Mutating a minibinder against a bacterial DUF4391 protein

The target, a DUF4391 domain-containing protein: MIEFPSATVVGRRLPKEAFYKHLPLTKPLKDKFVSDVERIVVENSLTKSNLNLNDDAEINEIMLLSITLKKQEFDGKVVEAIARQNQHKLIFLLIYENSYQLALYHSKLYRTSWMQKDQVSLRPQGFSLDEIWNCFIEQIALFAEQAENIRTLSIEERLALQEKIQKLEKQIQKTETAAWKEQQPKKQFALYTKLREYQKQLEELKHGQA

The starting design, a 70-residue minibinder: NEEELIEKYLERFENLDEEEAEEVILLIRIMLILFGEKILEEFFSKFNGKIDFETFMEHFNKFLGEDDNQ

Backbone model:
Amino acid sequence: MIEFPSATVVGRRLPKEAFYKHLPLTKPLKDKFVSDVERIVVENSLTKSNLNLNDDAEINEIMLLSITLKKQEFDGKVVEAIARQNQHKLIFLLIYENSYQLALYHSKLYRTSWMQKDQVSLRPQGFSLDEIWNCFIEQIALFAEQAENIRTLSIEERLALQEKIQKLEKQIQKTETAAWKEQQPKKQFALYTKLREYQKQLEELKHGQA
Amino acid sequence: NEEELIEKYLERFENLDEEEAEEVILLIRIMLILFGEKILEEFFSKFNGKIDFETFMEHFNKFLGEDDNQ
């Protein structure tokens, strides 16, 4: 459950037509906007004033938008198109029937898994909007299970590490599939040896080479 | 410097009461944050002289496309 202070509530529904009328969308993306999106609401605006923050920040405002979807498997480029208009900070609550997903754009789109309503949580923690934004990145974009020494790294370093892990996991999957399909014993052995090496590298990344 | 930009556009309005000023500020912020500064500039370029609240809301609703049946 999202627990933003009542002073941050906006509650303004925007016609989805305003977005595809004014955003620089390709025709295929505009068509997906029409077919996939039912409703867009500006739910909350977080500012230094309405959060009663003491510290100044480079970020002046963070907005939460809810997007009610017509289908669960929508094109994430619809959300990116909204988020990329300028360097403003947007959080998205994606809604399909009784399923919820949090998303934010920070160089690329990050999304949580789909959740039930009681699993949805997002808390603005920090003394400045910059700290609060970093807190949102931690809650939405980063894996929950990171080694303690990795948590001392910067947000950008942790995101870069996570990307390396995801790429290596993808390589492991490809190598495993290739090894399983390989019928020549010598080549199959070489693939399993490479797979084991990749798996070792993955463990080192996840645990900071402890 | 978004606060200065918002204040600059607010100077173009006349006779806003407190509720109207809050509404205008919110809608300017929504346009700026969701659609960008270029779109906001184009929106305000359509006005000549001082802007009253009702004229602003009329143009904002057209911007949203709520009166567009196509």
């Amino acid at each position: 459950m999202i627990e933003f202070p009542s002073a941050t509530v906006v509650g303004r529904r925007l016609p989805k037509e305003a977005f595809y009328k004014h955003l620089p969308l390709t025709k295929p993306l505009k068509d997906k906007f029409v077919s996939d999106v039912e409703r867009i609401v500006v739910e909350n605006s977080l500012t230094k004033s309405n959060l009663n923050l003491n510290d100044d920040a480079e970020i002046n405002e963070i907005m939460l938008l809810s997007i009610t979807l017509k289908k669960q498997e929508f094109d994430g480029k619809v959300v990116e198109a909204i988020a990329r208009q300028n360097q403003h900070k947007l959080i998205f609550l994606l809604i399909y029937e009784n399923s919820y997903q949090l998303a934010l754009y920070h160089s690329k789109l990050y999304r949580t898994s789909w959740m039930q309503k009681d699993q949805v949580s997002l808390r603005p923690q920090g003394f400045s909007l910059d700290e609060i934004w970093n807190c949102f990145i931690e809650q939405i974009a980063l894996f929950a299970e990171q080694a303690e020494n990795i948590r001392t790294l910067s947000i950008e370093e942790r995101l870069a590490l996570q990307e390396k892990i995801q790429k290596l996991e993808k390589q492991i999957q490809k190598t495993e599939t290739a090894a399983w399909k390989e019928q020549q014993p010598k080549k199959q052995f070489a693939l399993y040896t490479k797979l084991r090496e990749y798996q070792k590298q993955l463990e080192e990344l996840k645990h900071g080479q402890a | 410097n978004e606060e200065e930009l918002i204040e600059k556009y607010l100077e173009r309005f006349e006779n806003l009461d407190e509720e109207e000023a809050e509404e205008v500020i919110l809608l300017i912020r929504i346009m700026l944050i969701l659609f960008g500064e270029k779109i906001l500039e184009e929106f305000f370029s359509k006005f000549n002289g001082k802007i009253d609240f009702e004229t602003f809301m009329e143009h904002f609703n057209k911007f949203l496309g709520e009166d567009d049946n196509q």

The site combines a helical stretch of the target, including Ala18, Phe19 and His22, with strand residues such as Arg12, Met63 and Leu65, and loop residues such as Glu61 and His88. The binder meets it mainly through its second and fourth helices. All structures and outcomes here are computational estimates, and none has been measured.

Each mutant is made from the best design so far and compared with it. Mutated residues always belong to the binder.

Is Ile6→Val/Phe60→Tyr a stronger binder, a weaker binder, or no different?

Result: A stronger binder, as predicted, so both mutations are kept. Position 6, in the first helix, has no steady target contact with either side chain. Tyr60, in the fourth helix, just reaches target Leu14, which Phe60 did not. So small a difference does little to explain the gain.

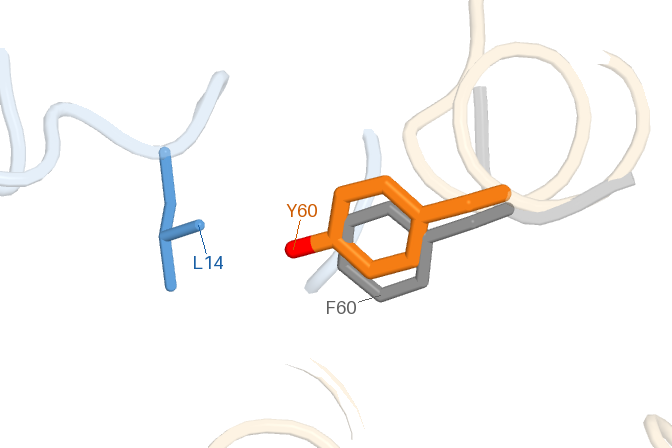
Phe60→Tyr near target Leu14, with the old side chain gray, the new one orange and target residues blue. Each close-up shows one of several predicted models, with close polar atoms joined by dashes; some don't hold up in repeat predictions, and the text doesn't count them.

True or false: Tyr9→Ser/Ile28→Met would outperform the best design so far.

Result: False, it is predicted to underperform. Neither position holds a steady target contact before or after. Elsewhere, binder Leu26 leaves target Arg12 and binder Leu34 leaves target Leu90, while other contacts form. Replacing a large ring with serine may disturb the binder's own packing.

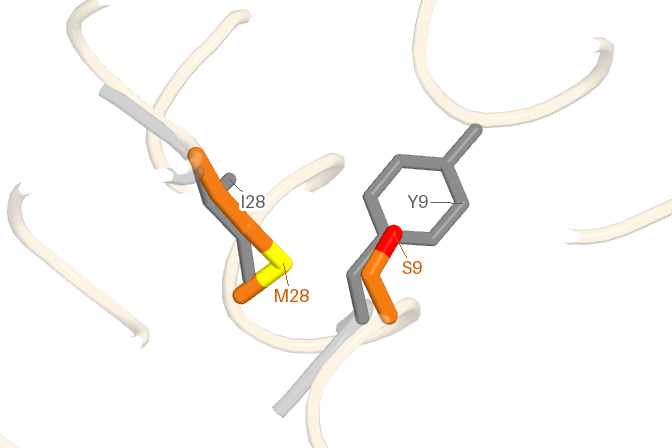
Tyr9→Ser/Ile28→Met, with no target residue near enough to be drawn.

Is Ile33→Glu/Gly65→His predicted to be the better binder?

Result: No, predicted much worse. Ile33, in the second helix, rests against target Glu61, Met63 and His88. Glutamate keeps the latter two contacts but puts a negative charge beside target Glu61, a likely source of repulsion. His65 loses the glycine's light contact with target Lys21. The binder shifts, pulling its Leu34 from target Phe19 and Leu65.

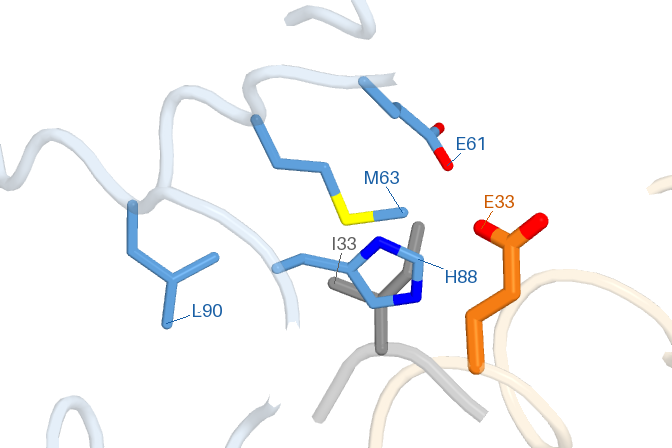
Ile33→Glu among target Glu61, Met63, His88 and Leu90.

Briefly, what is the expected effect of Arg29→Thr/Ile30→Val/Ile39→Ser/Phe63→Tyr on binding?

Result: It is expected to diminish binding greatly. Arg29 forms a salt bridge with target Glu61, which the short, uncharged threonine cannot replace. That is the likeliest cause, since the other contacts change little: Val30 still meets target Leu14, Ser39 still grazes target His22, and Tyr63 keeps the phenylalanine's packing and backbone hydrogen bond to that histidine.

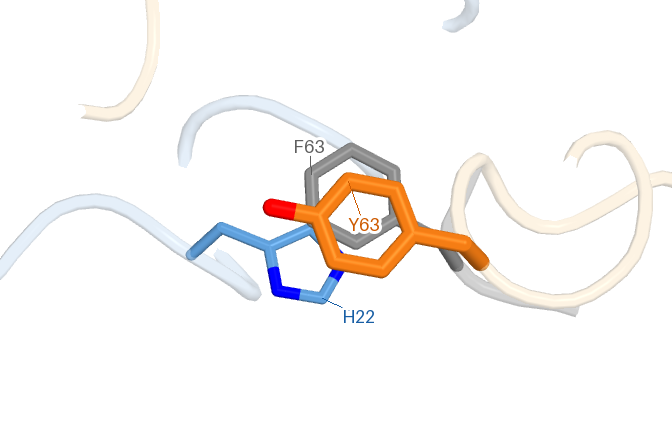
Phe63→Tyr beside target His22.

Does Leu32→Ile/Gly65→Ala reduce binding?

Result: Yes, in the prediction it does. Ile32 loses the leucine's faint contacts with target Asn86 and His88. Ala65 gains packing against target Pro15, but binder Lys62 loses its backbone hydrogen bond to target Lys21. Glycine allows backbone angles that other residues resist, which may matter in this loop after the fourth helix.

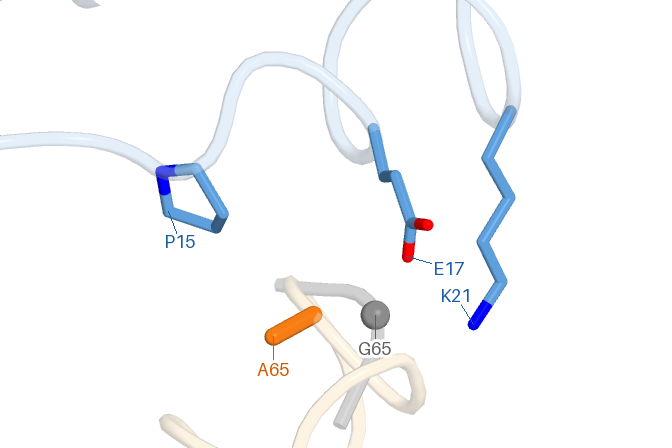
Gly65→Ala near target Pro15, Glu17 and Lys21.

In the model, does Asn1→Ser/Glu23→Tyr/Glu42→Lys/Gly65→Ala tighten or loosen the complex?

Result: It loosens the modelled complex considerably. Glu23 pairs its negative charge with target Arg12, whereas tyrosine offers only a neutral hydrogen bond. Ser1 loses a glancing contact with target Asn60, Lys42 makes no steady contact, and Ala65 brushes target Lys21 as glycine did. The lost salt bridge is a plausible contributor.

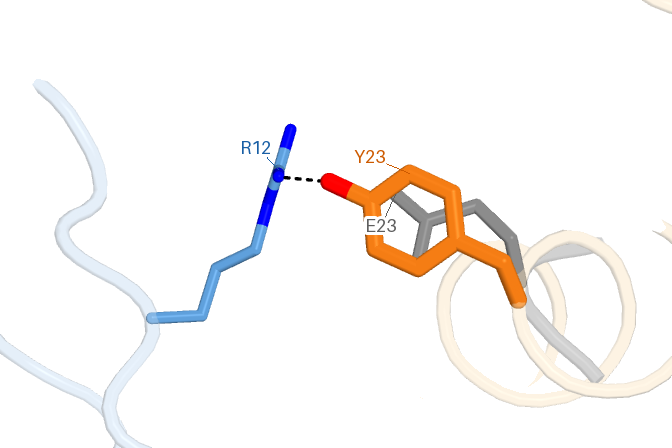
Glu23→Tyr beside target Arg12.

Would you sort Leu26→Phe/Ile33→Leu/Phe35→Met/Leu64→Met as stronger, weaker or unchanged?

Result: Much weaker, by prediction. Phe35 lies against target Ala18, Phe19, His22 and Leu23, and methionine retains only His22. Leu33 trades target Glu61 for Asn86. Met64 packs against target Ala18 but loses its backbone hydrogen bond there and its contact with target Pro15. Phe26 keeps the leucine's partners. Every replacement is hydrophobic, which suggests that shape matters too.

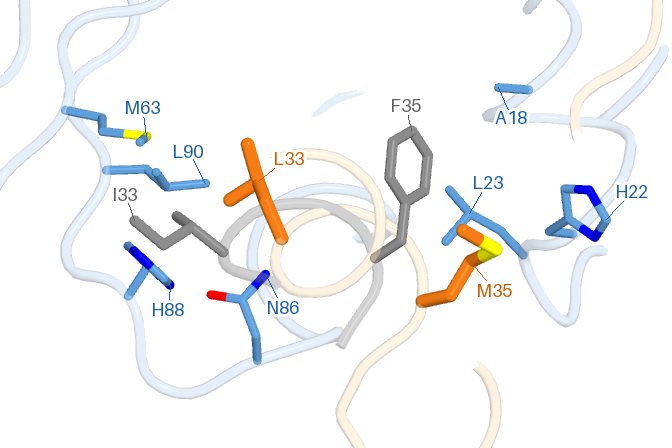
Ile33→Leu/Phe35→Met with target Ala18, His22, Leu23, Met63, Asn86, His88 and Leu90.

True or false: Phe35→Tyr/Gly36→Ser/Lys62→Trp/Gly65→Asn would bind better than the best design so far.

Result: False, it is predicted to fall far behind. Tyr35 leaves target His22 and Leu23 for Leu14 and Pro15, hydrogen bonding to the proline's backbone. Ser36 grazes target His22 and Gln85, while Trp62 and Asn65 lose touch with target Lys21. The whole binder shifts, and its Phe63 comes off target His22. The new hydrogen bonding apparently cannot make up for the lost fit.

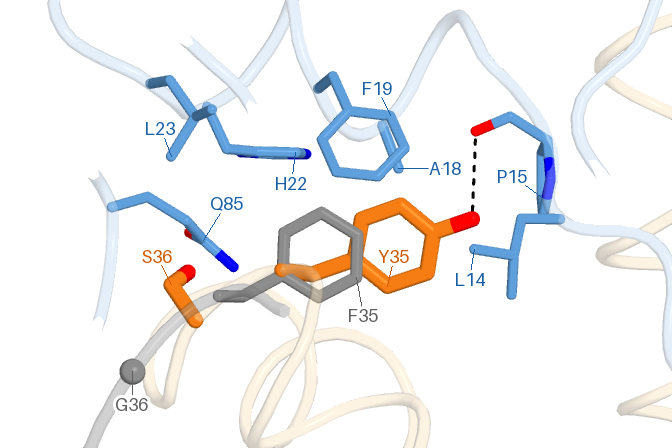
Phe35→Tyr/Gly36→Ser with target Leu14, Pro15, Ala18, Phe19, His22, Leu23 and Gln85.

Is Glu2→Asp/Glu23→Tyr predicted to bind better?

Result: No, predicted worse. Asp2 hydrogen bonds to target His88, which Glu2 only brushes in the best design so far. However, Tyr23 again gives up the salt bridge to target Arg12, and binder Asp68 comes close to the like-charged target Glu17. Either could outweigh the new bond.

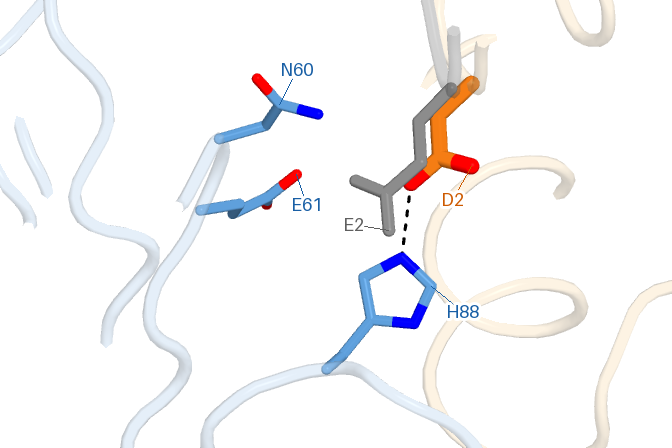
Glu2→Asp near target Asn60, Glu61 and His88.

What effect on binding is expected from Glu23→Asp/Ile33→Leu/Phe35→Trp/Leu64→Phe?

Result: It is expected to diminish binding sharply. The model cannot place this binder with confidence, so its new contacts are unknown. Four interface residues change at once. A shorter acid may struggle to reach target Arg12, and larger rings may crowd the surface around target Ala18, but these are guesses.

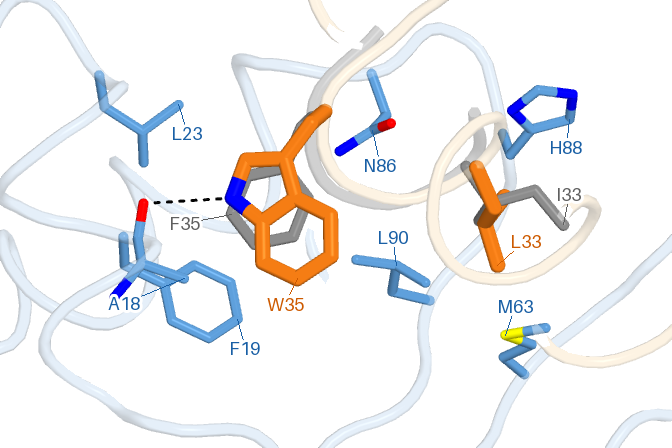
Phe35→Trp/Ile33→Leu with target Ala18, Phe19, Leu23, Met63, Asn86, His88 and Leu90.

Does Leu26→Tyr/Ile30→Leu/Leu32→Met/Leu64→Phe reduce binding?

Result: Yes, predicted binding drops steeply. Leu30 no longer packs against target Leu14. Phe64 lies against target Ala18 and His22, giving up target Pro15 and the backbone bond to Ala18. Tyr26 keeps target Val10 and Arg12, and Met32 gains a backbone hydrogen bond to target Asn86. Binder Ile33 and Leu34 each lose a partner, suggesting a poorer fit along the second helix.

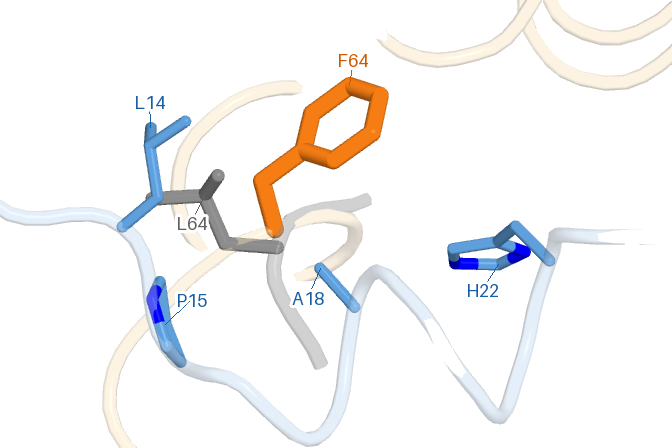
Leu64→Phe among target Leu14, Pro15, Ala18 and His22.

Does Lys8→Glu/Leu16→Ala/Glu23→Tyr/Leu32→Ile tighten or loosen the modelled complex?

Result: It loosens it markedly in the model. Positions 8 and 16 have no steady target contact either way, and Ile32 gains a backbone hydrogen bond to target Asn86. Tyr23 once more replaces the salt bridge to target Arg12 with a hydrogen bond, and binder Ile30 slips off target Leu14. Trimming Leu16 might also cost internal packing.

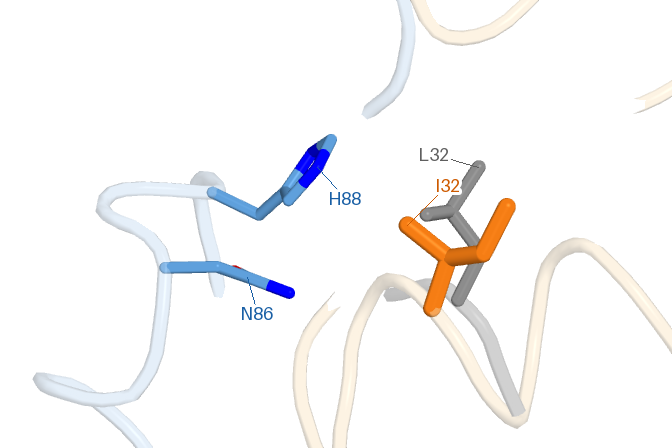
Leu32→Ile beside target Asn86 and His88.

Which bin suits Glu2→Tyr/Asp17→Thr/Phe44→Met/Lys62→Glu: stronger, weaker or no change?

Result: Stronger, by prediction, and this mutant becomes the best design so far. Where Glu2 only brushed the target, Tyr2 packs against target Asn60 and hydrogen bonds to target Glu61. A neutral donor plausibly suits that acidic neighbor, though no mutation is tested alone. Glu62 keeps the backbone bond to target Lys21, and positions 17 and 44 remain without steady contacts. Binder Ile39 now packs against target His22, and binder Glu66 gains a backbone hydrogen bond to target Glu17.

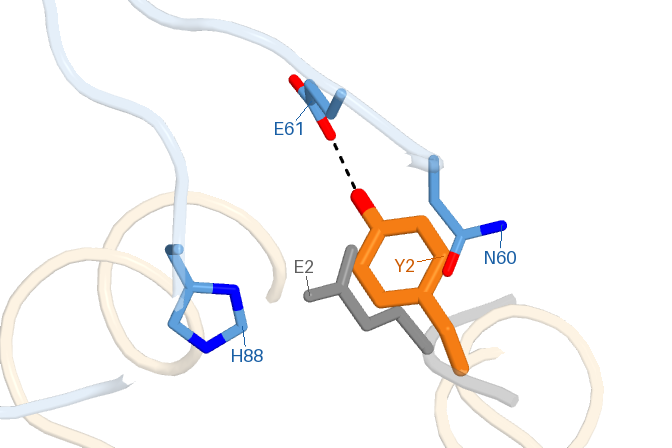
Glu2→Tyr near target Asn60, Glu61 and His88.

True or false: Ile28→Met/Leu32→Ile/Glu66→Asn/Asp68→Asn would outperform the best design so far.

Result: False, they are predicted to roughly tie, and the mutations are not kept. Asn66 preserves the backbone bond to target Glu17, while Asn68 loses contact with target Lys16. Met28 has no steady contact, and Ile32 only skims target Asn86 and His88. Their tolerance here hints that their companion mutations caused the earlier losses.

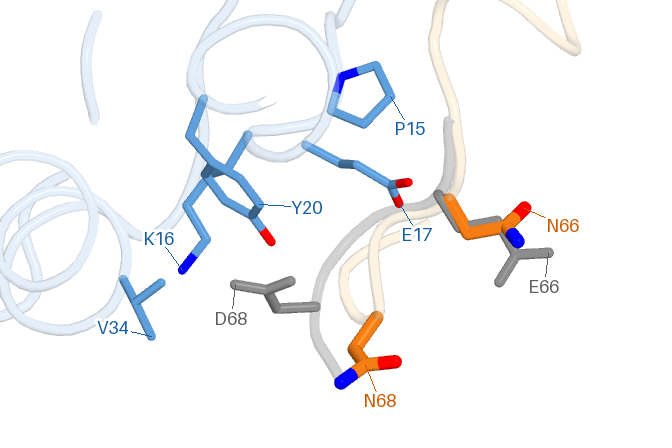
Asp68→Asn/Glu66→Asn near target Pro15, Lys16, Glu17, Tyr20 and Val34.

Is Tyr2→Phe/Leu64→Ile/Glu66→Ser/Asp67→Glu predicted to be the better binder?

Result: No, predicted worse. Lacking the hydroxyl, Phe2 still packs against target Asn60 but cannot hydrogen bond to target Glu61. Ile64 and Ser66 lose their backbone bonds to target Ala18 and Glu17, respectively. Glu67 keeps the aspartate's salt bridge to target Arg13. The missing hydrogen bonds may share the blame.

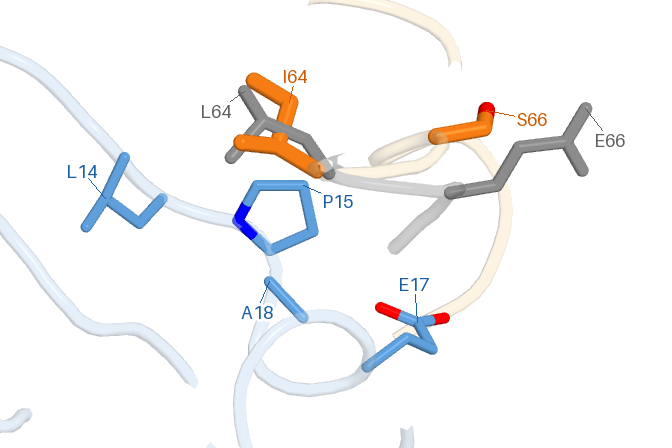
Leu64→Ile/Glu66→Ser with target Leu14, Pro15, Glu17 and Ala18.

In short, how is Ile39→Thr/His59→Lys expected to affect binding?

Result: It is expected to have little or no effect, so the best design so far stands. The smaller, more polar Thr39 only grazes target His22, where isoleucine packed against it, and position 59 has no steady contact. That packing from the third helix seems dispensable.

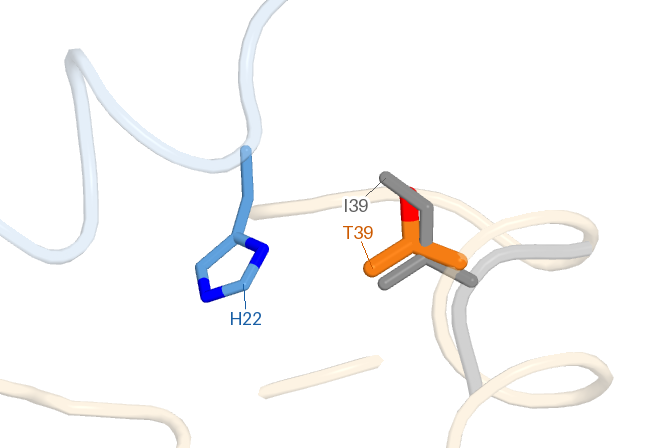
Ile39→Thr beside target His22.

Does Glu23→Tyr/Gly65→Ala reduce binding?

Result: Yes, a reduction is predicted. Tyr23 both packs against target Arg12 and hydrogen bonds to it, but the charge pairing is gone. Ala65 loses the glycine's light contacts, and binder Leu64 and Glu66, on either side, lose their backbone bonds to the target. Both mutations could contribute.

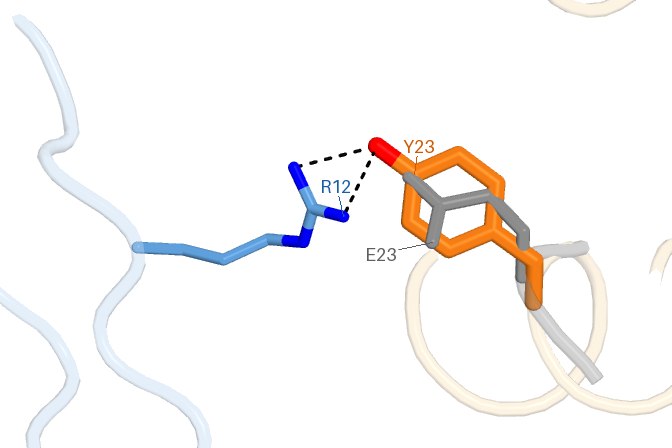
Glu23→Tyr against target Arg12.

In the model, does Asn48→Gly/Asn61→Asp tighten or loosen the complex?

Result: Neither; the modelled complex scarcely changes, and the mutations are set aside. Position 48, in a loop, and position 61, in the fourth helix, have no steady target contact before or after.

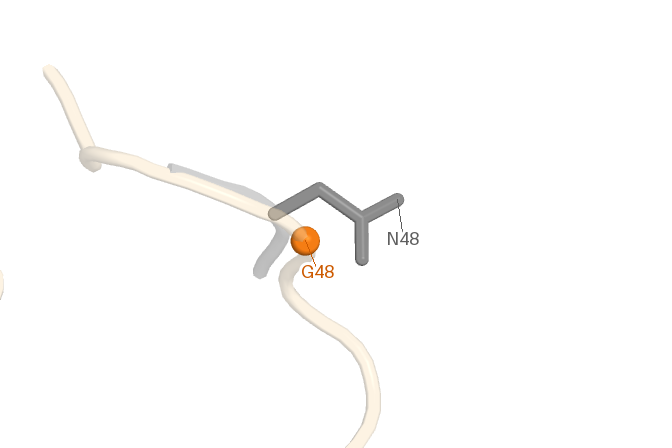
Asn48→Gly, with no target residue near enough to be drawn.

The best design overall carries Glu2→Tyr/Ile6→Val/Asp17→Thr/Phe44→Met/Phe60→Tyr/Lys62→Glu. It is predicted to bind better than the starting design, with a confidently modelled interface.

Its sequence: NYEELVEKYLERFENLTEEEAEEVILLIRIMLILFGEKILEEFMSKFNGKIDFETFMEHYNEFLGEDDNQ

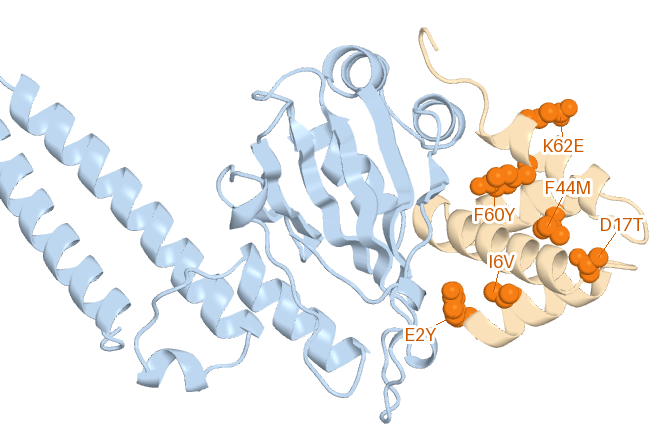
The final complex, with the target pale blue, the binder pale orange and side chains that differ from the start as orange spheres.

What does this target want? The predictions favor a closely fitted hydrophobic center on the binder's second helix: Ile33 against target Met63 and His88, Leu34 against target Phe19, Leu65 and Leu90, and Phe35 across target Ala18, Phe19, His22 and Leu23. Around it, they favor an acid at position 23 for target Arg12, an arginine at 29 for target Glu61, and a tyrosine at 2 whose hydroxyl reaches the same glutamate. Toward the binder's tail, they favor an aromatic ring at 63 against target His22, leucine at 64 against target Pro15, glycine at 65, and an acid at 67 for target Arg13.

Mutations came in groups, so these preferences are inferences. The predictions argue against placing a negative charge beside target Glu61, exchanging salt bridges for neutral contacts, and reshaping binder positions 33, 35, 64 and 65, even with similar side chains.